The target was a DUF5615 domain-containing protein from bacteria, and the binder was an antibody Fv made of a heavy and a light chain. Everything below, structures and outcomes alike, came from computation; nothing was measured at the bench, and whether any of these designs truly binds is unknown. Residues were counted sequentially along each chain as shown, not by an antibody numbering scheme.

Target: MKLLFDHNLSPRLVERLVDLYPNSNHLYLMGLDQASDQVIWETAKLQDYLIVTKDSDFNELLILKGFPPKIIWIRLGNCTTKAIESLLRDNYEIILTFLQNNVMRIIALS

Starting design: VH: QVQLQQSGPGLVKPSQTLSLTCAISGDSVSNTRNLWNWIRQSPSRGLEWLGRIFYPVGWYNDYALSVKSRITINPDTSKNQFSLQLNSVTPEDTAVYYCARRSNQYSPGTDIWGQGTLVTVSS VL: DIQMTQSPSSLSASVGDRVTITCRASQTVDYLLAWYQQKPGKAPKLLIYAADNLQSGVPSRFSGSGSGTDFTLTISSLQPEDFATYYCQQYYGLYTFGQGTKVEIK

Here is the predicted structure of the unmutated complex.
């Protein structure tokens, strides 16, 4: 599973989660910090990423275009990078099942 | 090993266009892993990033605000190169120009640099 | 643009000294901070990426620390080959470099 972290999440998550989520990336590492949500969406589609975000910004694109890419929506509110890391580790098997589902487009984690 | 080889004239007259080329060996200019940069260095301004080109889902450019109105960076996939054009140059554009690669992985830094080209803007 | 301010602008030190160079960003750059060494007539050489990760082939006497806006490069025991100018660079936004720190060996 390859994750693409939104600008509201720390780039450090890529390194911290390499054991479970190898080949993950972050918008700032990819040089997409100035890119539109449309470009980010198409990049995730083409390069086979799951988008991880704290915001609802991609929900509109998901409705219009469907999946791929699928979305992992972080619903922790104001939280630390360690809390987000723990959430993604604790929910690894649920996320794997979600990825394999042919109908589900978004999963909310909290 | 990835290597970068620069070419282009070292002397440009004021108001003309500065034009440089960076040839890539050991990787593709269209490899989605890499960002291809132009950086210059002068005694008065130090190191100054000018812009980049890369291929996340098609060709994408970002330019430094200070040069955005005058700069163009283009790929040439057939020659495996990328270029710099800087229009309407003045003596303030005199610098050593570098092309450089950055990886888009979690271990990025600008790790591969061309040899540098001194460009003098003088009448 | 994110401004990067290095301190000091220059320093002189003896072989074996501990040298510390600081870099301050005008806004957060998280951990997306690199350090470079440059010797006269050469391109910059990457030393540290992601604030504290040592680039392959760089001696272990070099280390980086910090996050957010305040960063430090440390040379634990200065060697004669460490005479150079050092630059910080953020890659959180559109890239910017610090103005450089010249390290001279006494």
């Amino acid at each position: 599973m390859k994750l693409l972290f939104d600008h509201n999440l720390s780039p450090r998550l890529v390194e911290r989660l390499v054991d479970l989520y190898p080949n993950s990336n972050h918008l700032y590492l990819m040089g997409l910090d100035q890119a539109s949500d449309q470009v980010i969406w198409e990049t995730a589609k083409l390069q086979d990423y799951l988008i991880v975000t704290k915001d609802s910004d991609f929900n509109e694109l998901l409705i219009l275009k469907g999946f791929p890419p699928k979305i992992i929506w972080i619903r922790l509110g104001n939280c630390t990078t360690k809390a987000i890391e723990s959430l993604l580790r604790d929910n690894y098997e649920i996320i794997l099942t979600f990825l394999q589902n042919n109908v589900m487009r978004i999963i909310a984690l909290s | 090993q990835v290597q970068l080889q620069q070419s282009g004239p070292g002397l440009v007259k004021p108001s003309q266009t500065l034009s440089l080329t960076c040839a890539i060996s050991g990787d593709s200019v269209s490899n989605t892993r890499n960002l291809w940069n132009w950086i210059r260095q002068s005694p008065s301004r130090g190191l100054e990033w000018l812009g980049r080109i890369f291929y996340p889902v098609g060709w994408y450019n970002d330019y430094a605000l200070s040069v955005k109105s005058r700069i163009t960076i283009n790929p040439d996939t057939s020659k495996n190169q990328f270029s710099l054009q800087l229009n309407s140059v003045t003596p303030e554009d005199t610098a050593v120009y570098y092309c450089a690669r950055r990886s888009n992985q979690y271990s990025p830094g600008t790790d591969i640099w061309g040899q540098g080209t001194l460009v003098t803007v003088s009448s | 643009d994110i401004q990067m301010t290095q301190s000091p602008s220059s320093l002189s030190a003896s072989v074996g000294d501990r040298v510390t160079i600081t870099c301050r960003a005008s806004q957060t750059v998280d951990y997306l901070l690199a350090w470079y060494q440059q010797k006269p007539g050469k391109a910059p050489k990457l030393l540290i990426y992601a604030a504290d990760n040592l680039q392959s082939g760089v001696p272990s006497r070099f280390s980086g620390s910090g996050s957010g806006t305040d960063f430090t490069l440390t040379i634990s025991s200065l060697q004669p080959e460490d005479f150079a100018t050092y630059y910080c660079q953020q890659y959180y936004g559109l890239y910017t470099f610090g103005q450089g720190t010249k390290v001279e060996i006494k």

The starting design was modelled across two target helices and the loops beside them. The light chain covered the start of the first helix: Asp30 hydrogen-bonded to target Ser10 and lay against Pro11, Asp52 formed a salt bridge with Arg12, Asn53 hydrogen-bonded to Glu15, and Leu32 and Tyr92 rested on Tyr28. The heavy chain took the loop around target Gly31 and the second helix. Its Arg52 hydrogen-bonded to the backbone of Gly31 and paired with Asp33, Phe54 and Pro56 covered Leu32, and Val57 sat on Glu42 and Leu46. In the third heavy loop, Arg102 held the backbone of Leu29, the backbone of Asn104 hydrogen-bonded to Asn25, and Tyr106 lay along Val14, Glu15 and Val18.

The first replacement was Y31I in the light chain's first loop, where the tyrosine rested on target Arg12. The mutant was predicted to be advantageous and became the incumbent. Ile31 reached both Pro11 and Arg12, so a compact greasy side chain probably suited this spot better than a large ring with a polar end.

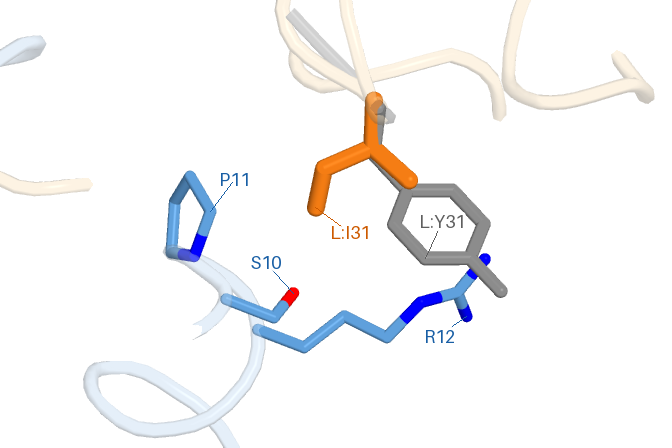
Light Y31I, with the old side chain in gray, the new one in orange, and target residues Ser10, Pro11 and Arg12 in blue. These views use one predicted model apiece and draw its polar contacts as dashes; a bond that most other predictions lack is treated as absent in the text.

Next came heavy F54Y, on the incumbent carrying light I31. Phe54 lay against target Gly31 in the second heavy loop. The calculation disfavored the mutant, and the incumbent stayed. Tyr54 kept the Gly31 contact and added a hydrogen bond to its backbone, but neighboring Arg52 lost its salt bridge with Asp33 and its packing on Gly31. The added hydroxyl may have cost more than it brought.

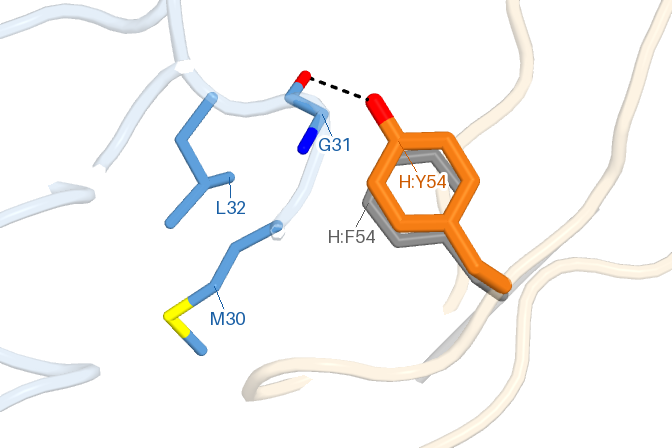
Heavy F54Y beside target residues Met30, Gly31 and Leu32.

Heavy R52N tested that neighbor directly. Arg52 hydrogen-bonded to the backbone of target Gly31, packed on it, and paired with Asp33. A loss was predicted, and the arginine was kept. Asn52 held no steady contact with the target; it is shorter and uncharged, which probably explains the result.

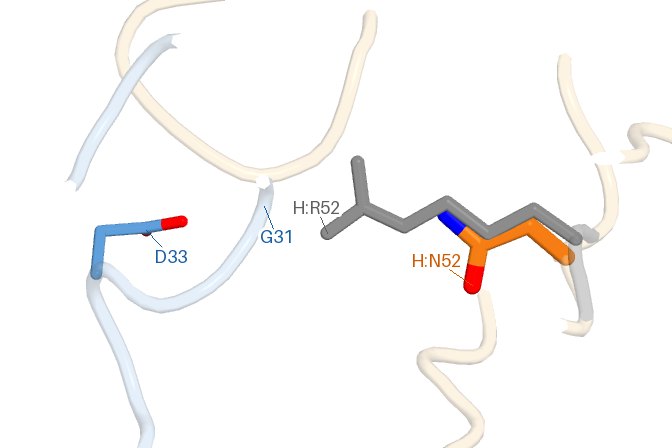
Heavy R52N beside target residues Gly31 and Asp33.

Heavy N104L changed the third heavy loop, where the backbone of Asn104 hydrogen-bonded to target Asn25. The mutant was predicted to be severely damaging and was dropped. The model could not place Leu104 with confidence, so the contacts give little explanation; a greasy side chain may simply fit poorly near polar Asn25.

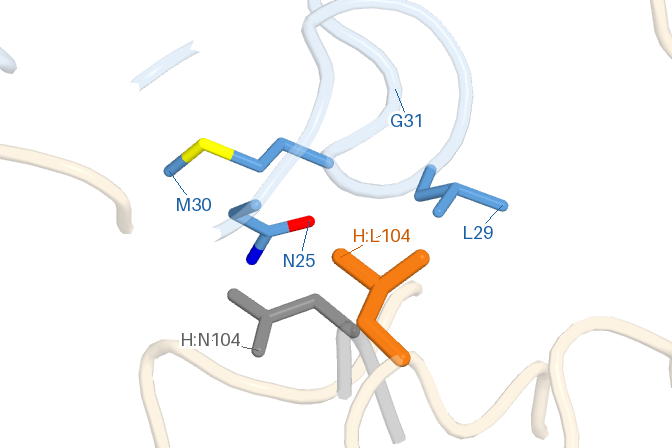
Heavy N104L beside target residues Asn25, Leu29, Met30 and Gly31.

Light Y91E replaced a tyrosine that only grazed target Tyr28 and Leu29. The calculation saw no real difference, and the incumbent was retained. Glu91 grazed Tyr28 alone. With so little contact on either side of the change, a neutral result is unsurprising.

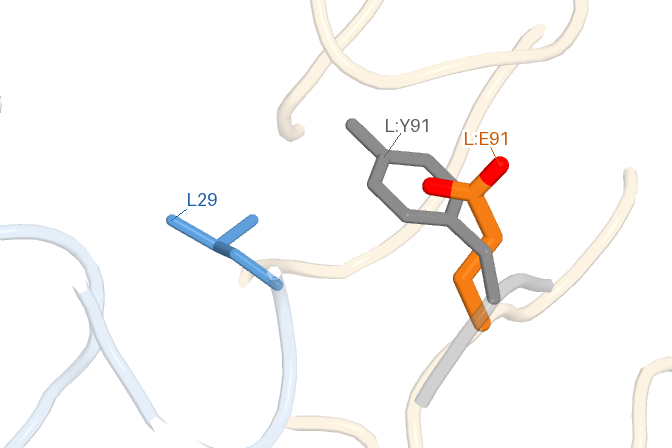
Light Y91E beside target residue Leu29.

Four replacements then went in together: heavy F54Q, P56N and Y106K, and light Y92I. Phe54 lay on target Gly31; Pro56 covered Leu32, with a backbone hydrogen bond to Gln47; Tyr106 lay on Val14 and Glu15 and hydrogen-bonded to Glu15; light Tyr92 both packed on and hydrogen-bonded to Tyr28. The mutant was expected to hurt binding badly, and none of the four was carried forward. No new side chain was placed with confidence. Three aromatic rings vanished at once, a likely cause, but the blame cannot be divided.

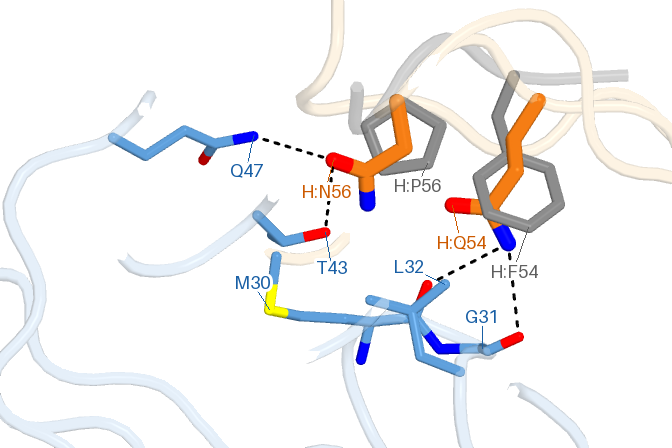
Heavy P56N and F54Q beside target residues Met30, Gly31, Leu32, Thr43 and Gln47.

Light D30V removed the aspartate that hydrogen-bonded to target Ser10 and lay against Pro11. A large predicted loss followed, and Asp30 stayed. Val30 only brushed Pro11, and a new hydrogen bond between heavy Asn104 and target Asn25 did not make up the difference. Valine's side chain cannot hydrogen-bond, which plausibly accounts for the drop.

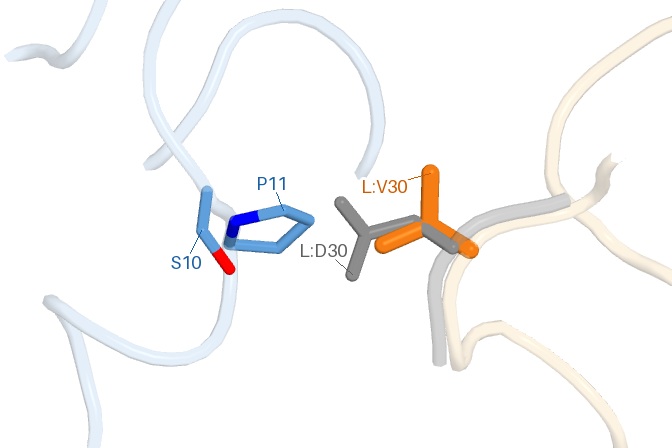
Light D30V beside target residues Ser10 and Pro11.

Another set of four combined heavy F54S and Q105E with light D30T and G93F. Phe54 and Asp30 had the contacts already described, while heavy Gln105 and light Gly93 just grazed target Asn25 and Asp33. This mutant, too, was predicted to be strongly harmful, and the incumbent stood. Ser54 touched Met30 only lightly, Glu105 had no steady contact, and Thr30 lost the bond to Ser10. Phe93 did land on Gln34, but that gain was evidently not enough. Losing the ring at 54 and the charge at 30 probably both mattered, though the set cannot separate them.

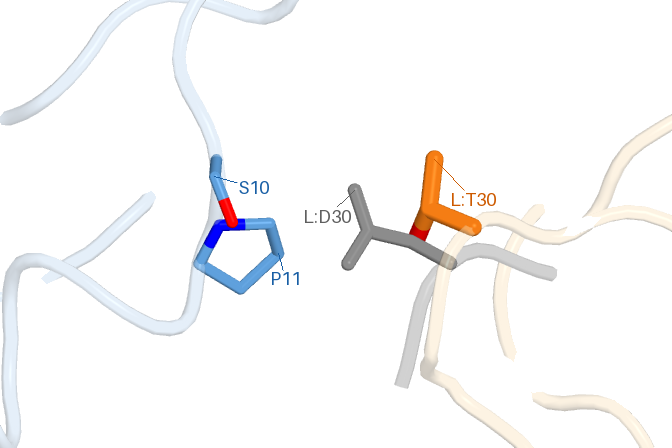
Light D30T beside target residues Ser10 and Pro11.

Light I31L returned to the first position changed, where Ile31 lay on target Pro11 and Arg12. The calculation disfavored the swap, and isoleucine was kept. Leu31 held Arg12 but let go of Pro11. The two side chains are equally greasy, so shape is the likelier reason.

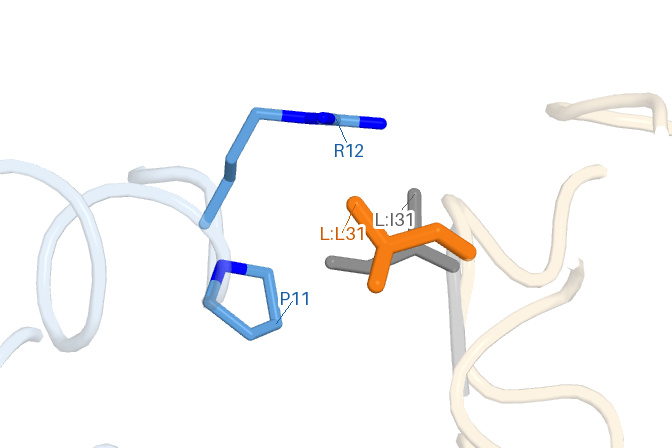
Light I31L beside target residues Pro11 and Arg12.

Heavy N104R put a long, charged side chain where the backbone of Asn104 had bonded to target Asn25. The mutant was predicted to be far worse and was set aside. Arg104 packed on Met30 and hydrogen-bonded to its backbone, and nearby residues picked up contacts with Leu32 and Gln34, yet the bond to Asn25 was gone. Its loss is a possible reason, but the new contacts alone would not have foretold so large a drop.

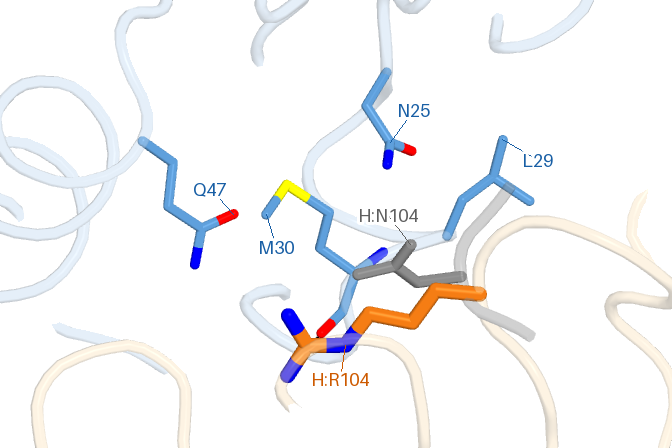
Heavy N104R beside target residues Asn25, Leu29, Met30 and Gln47.

Heavy S107L replaced a serine that had no steady contact with the target. It was favored by the calculation, and the incumbent now carried heavy L107 along with light I31. Leu107 settled on target Val14, Glu15 and Leu29, while heavy Arg102 and light Leu32 gained packing on Leu29. A greasy side chain probably filled a mostly greasy patch that serine had left unused.

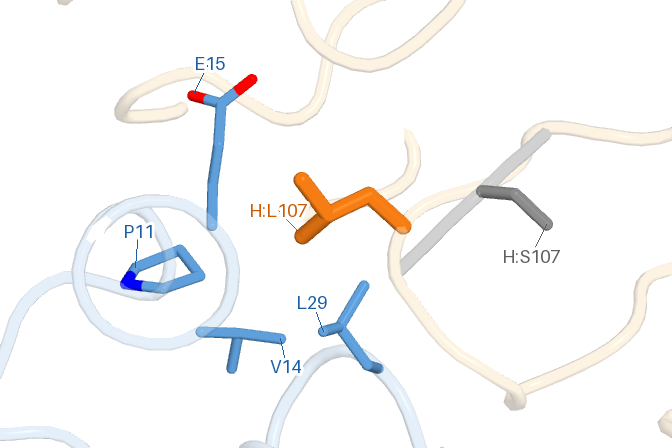
Heavy S107L beside target residues Pro11, Val14, Glu15 and Leu29.

Heavy F54W was next combined with light D30R, L32F and Y92F. Phe54 lay on target Gly31, Asp30 bonded to Ser10 and packed on Pro11, Leu32 rested on Pro11 and Leu29, and Tyr92 lay on Tyr28. The mutant was predicted to be heavily damaging, and all four replacements were discarded. None was placed with confidence. Reversing the charge at 30, close to target Arg12, is one plausible cause, but the larger rings could also have hurt.

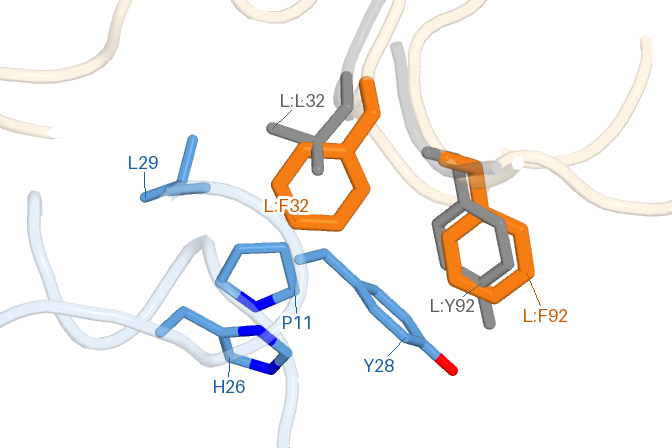
Light L32F and Y92F, laid onto the earlier design's pose, beside target residues Pro11, His26, Tyr28 and Leu29.

Light I31T tried a small, partly polar side chain in place of the isoleucine on target Pro11 and Arg12. A large loss was predicted, so Ile31 remained. Thr31 scarcely met Arg12, and heavy Leu107 and Arg102 gave up contacts with Val14 and Leu29. The loss of greasy surface fits the result.

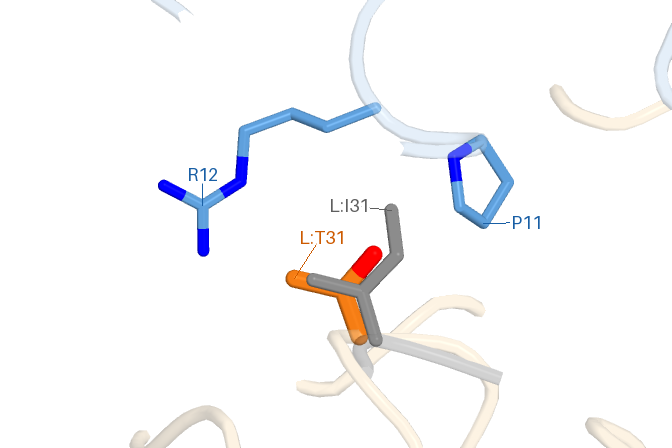
Light I31T beside target residues Pro11 and Arg12.

Heavy R52Y revisited the arginine, which now hydrogen-bonded to the backbone of target Gly31 and paired with Asp33. The replacement was predicted to be harmless, neither gain nor loss, and the incumbent was kept. Tyr52 retained the Gly31 hydrogen bond and packed on that residue, which may have offset the missing charge pair.

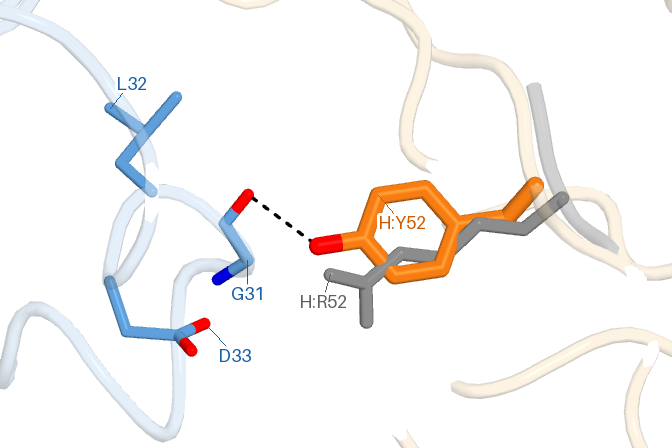
Heavy R52Y beside target residues Gly31, Leu32 and Asp33.

Heavy Y60M, P108Q and T110I were then joined with light N53K. Tyr60 lay on target Val39, light Asn53 hydrogen-bonded to Glu15, and Pro108 and Thr110 had no steady contact. The mutant was expected to help, and all four replacements were carried forward. Met60 moved to Leu32 and Lys53 formed a salt bridge with Glu15, while Gln108 and Ile110 still touched nothing steadily. Heavy Arg52 lost its pairing with Asp33, and Tyr106 its contacts with Val14 and Glu15. The opposite charges of Lys53 and Glu15 offer a likely reason, but the gain belongs to the set.

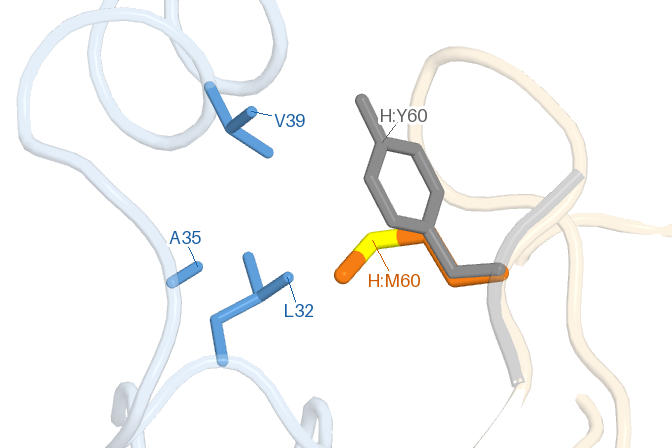
Heavy Y60M beside target residues Leu32, Ala35 and Val39.

That last mutant was the best design overall, predicted to bind far more strongly than the starting one. It carried light Y31I and N53K, and heavy S107L, Y60M, P108Q and T110I.

Best design: VH: QVQLQQSGPGLVKPSQTLSLTCAISGDSVSNTRNLWNWIRQSPSRGLEWLGRIFYPVGWMNDYALSVKSRITINPDTSKNQFSLQLNSVTPEDTAVYYCARRSNQYLQGIDIWGQGTLVTVSS VL: DIQMTQSPSSLSASVGDRVTITCRASQTVDILLAWYQQKPGKAPKLLIYAADKLQSGVPSRFSGSGSGTDFTLTISSLQPEDFATYYCQQYYGLYTFGQGTKVEIK

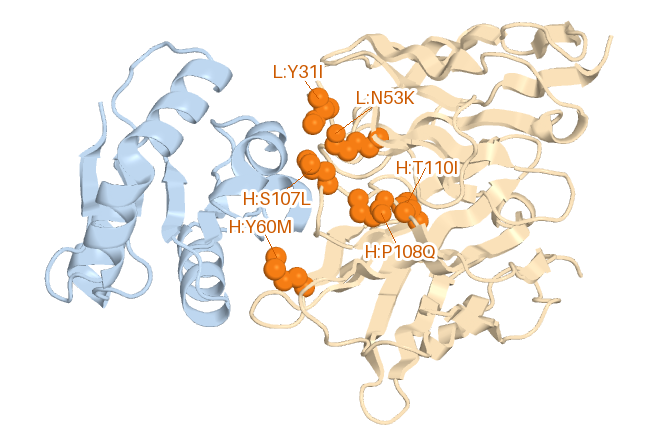
The whole complex, with the target in pale blue, the binder in pale orange, and the side chains that differ from the start as orange spheres.

For this target, the predictions favor a greasy, well-shaped contact on the first helix. At light 31, isoleucine outdid tyrosine, leucine and threonine; at heavy 107, leucine outdid serine. Light 30 favors aspartate, which can bond to Ser10 and sits near Arg12: valine alone was strongly disfavored, and threonine and arginine failed only within sets. Light 53 may suit a lysine facing Glu15, though it was never tested alone.

Around Gly31, heavy 54 favors phenylalanine. Tyrosine was worse by itself, while glutamine, serine and tryptophan appeared only in losing sets. Heavy 52 seems to need a side chain that can reach the Gly31 backbone, since tyrosine matched arginine and asparagine did not. Heavy 104 favors asparagine, whose backbone bonds to Asn25; both leucine and arginine were costly. Light 92 probably wants its tyrosine on Tyr28, though its replacements were never isolated, and light 91 tolerated a change to glutamate. The predictions warn most clearly against dropping the polar contact at light 30, disturbing heavy 104, or putting a small polar side chain at light 31.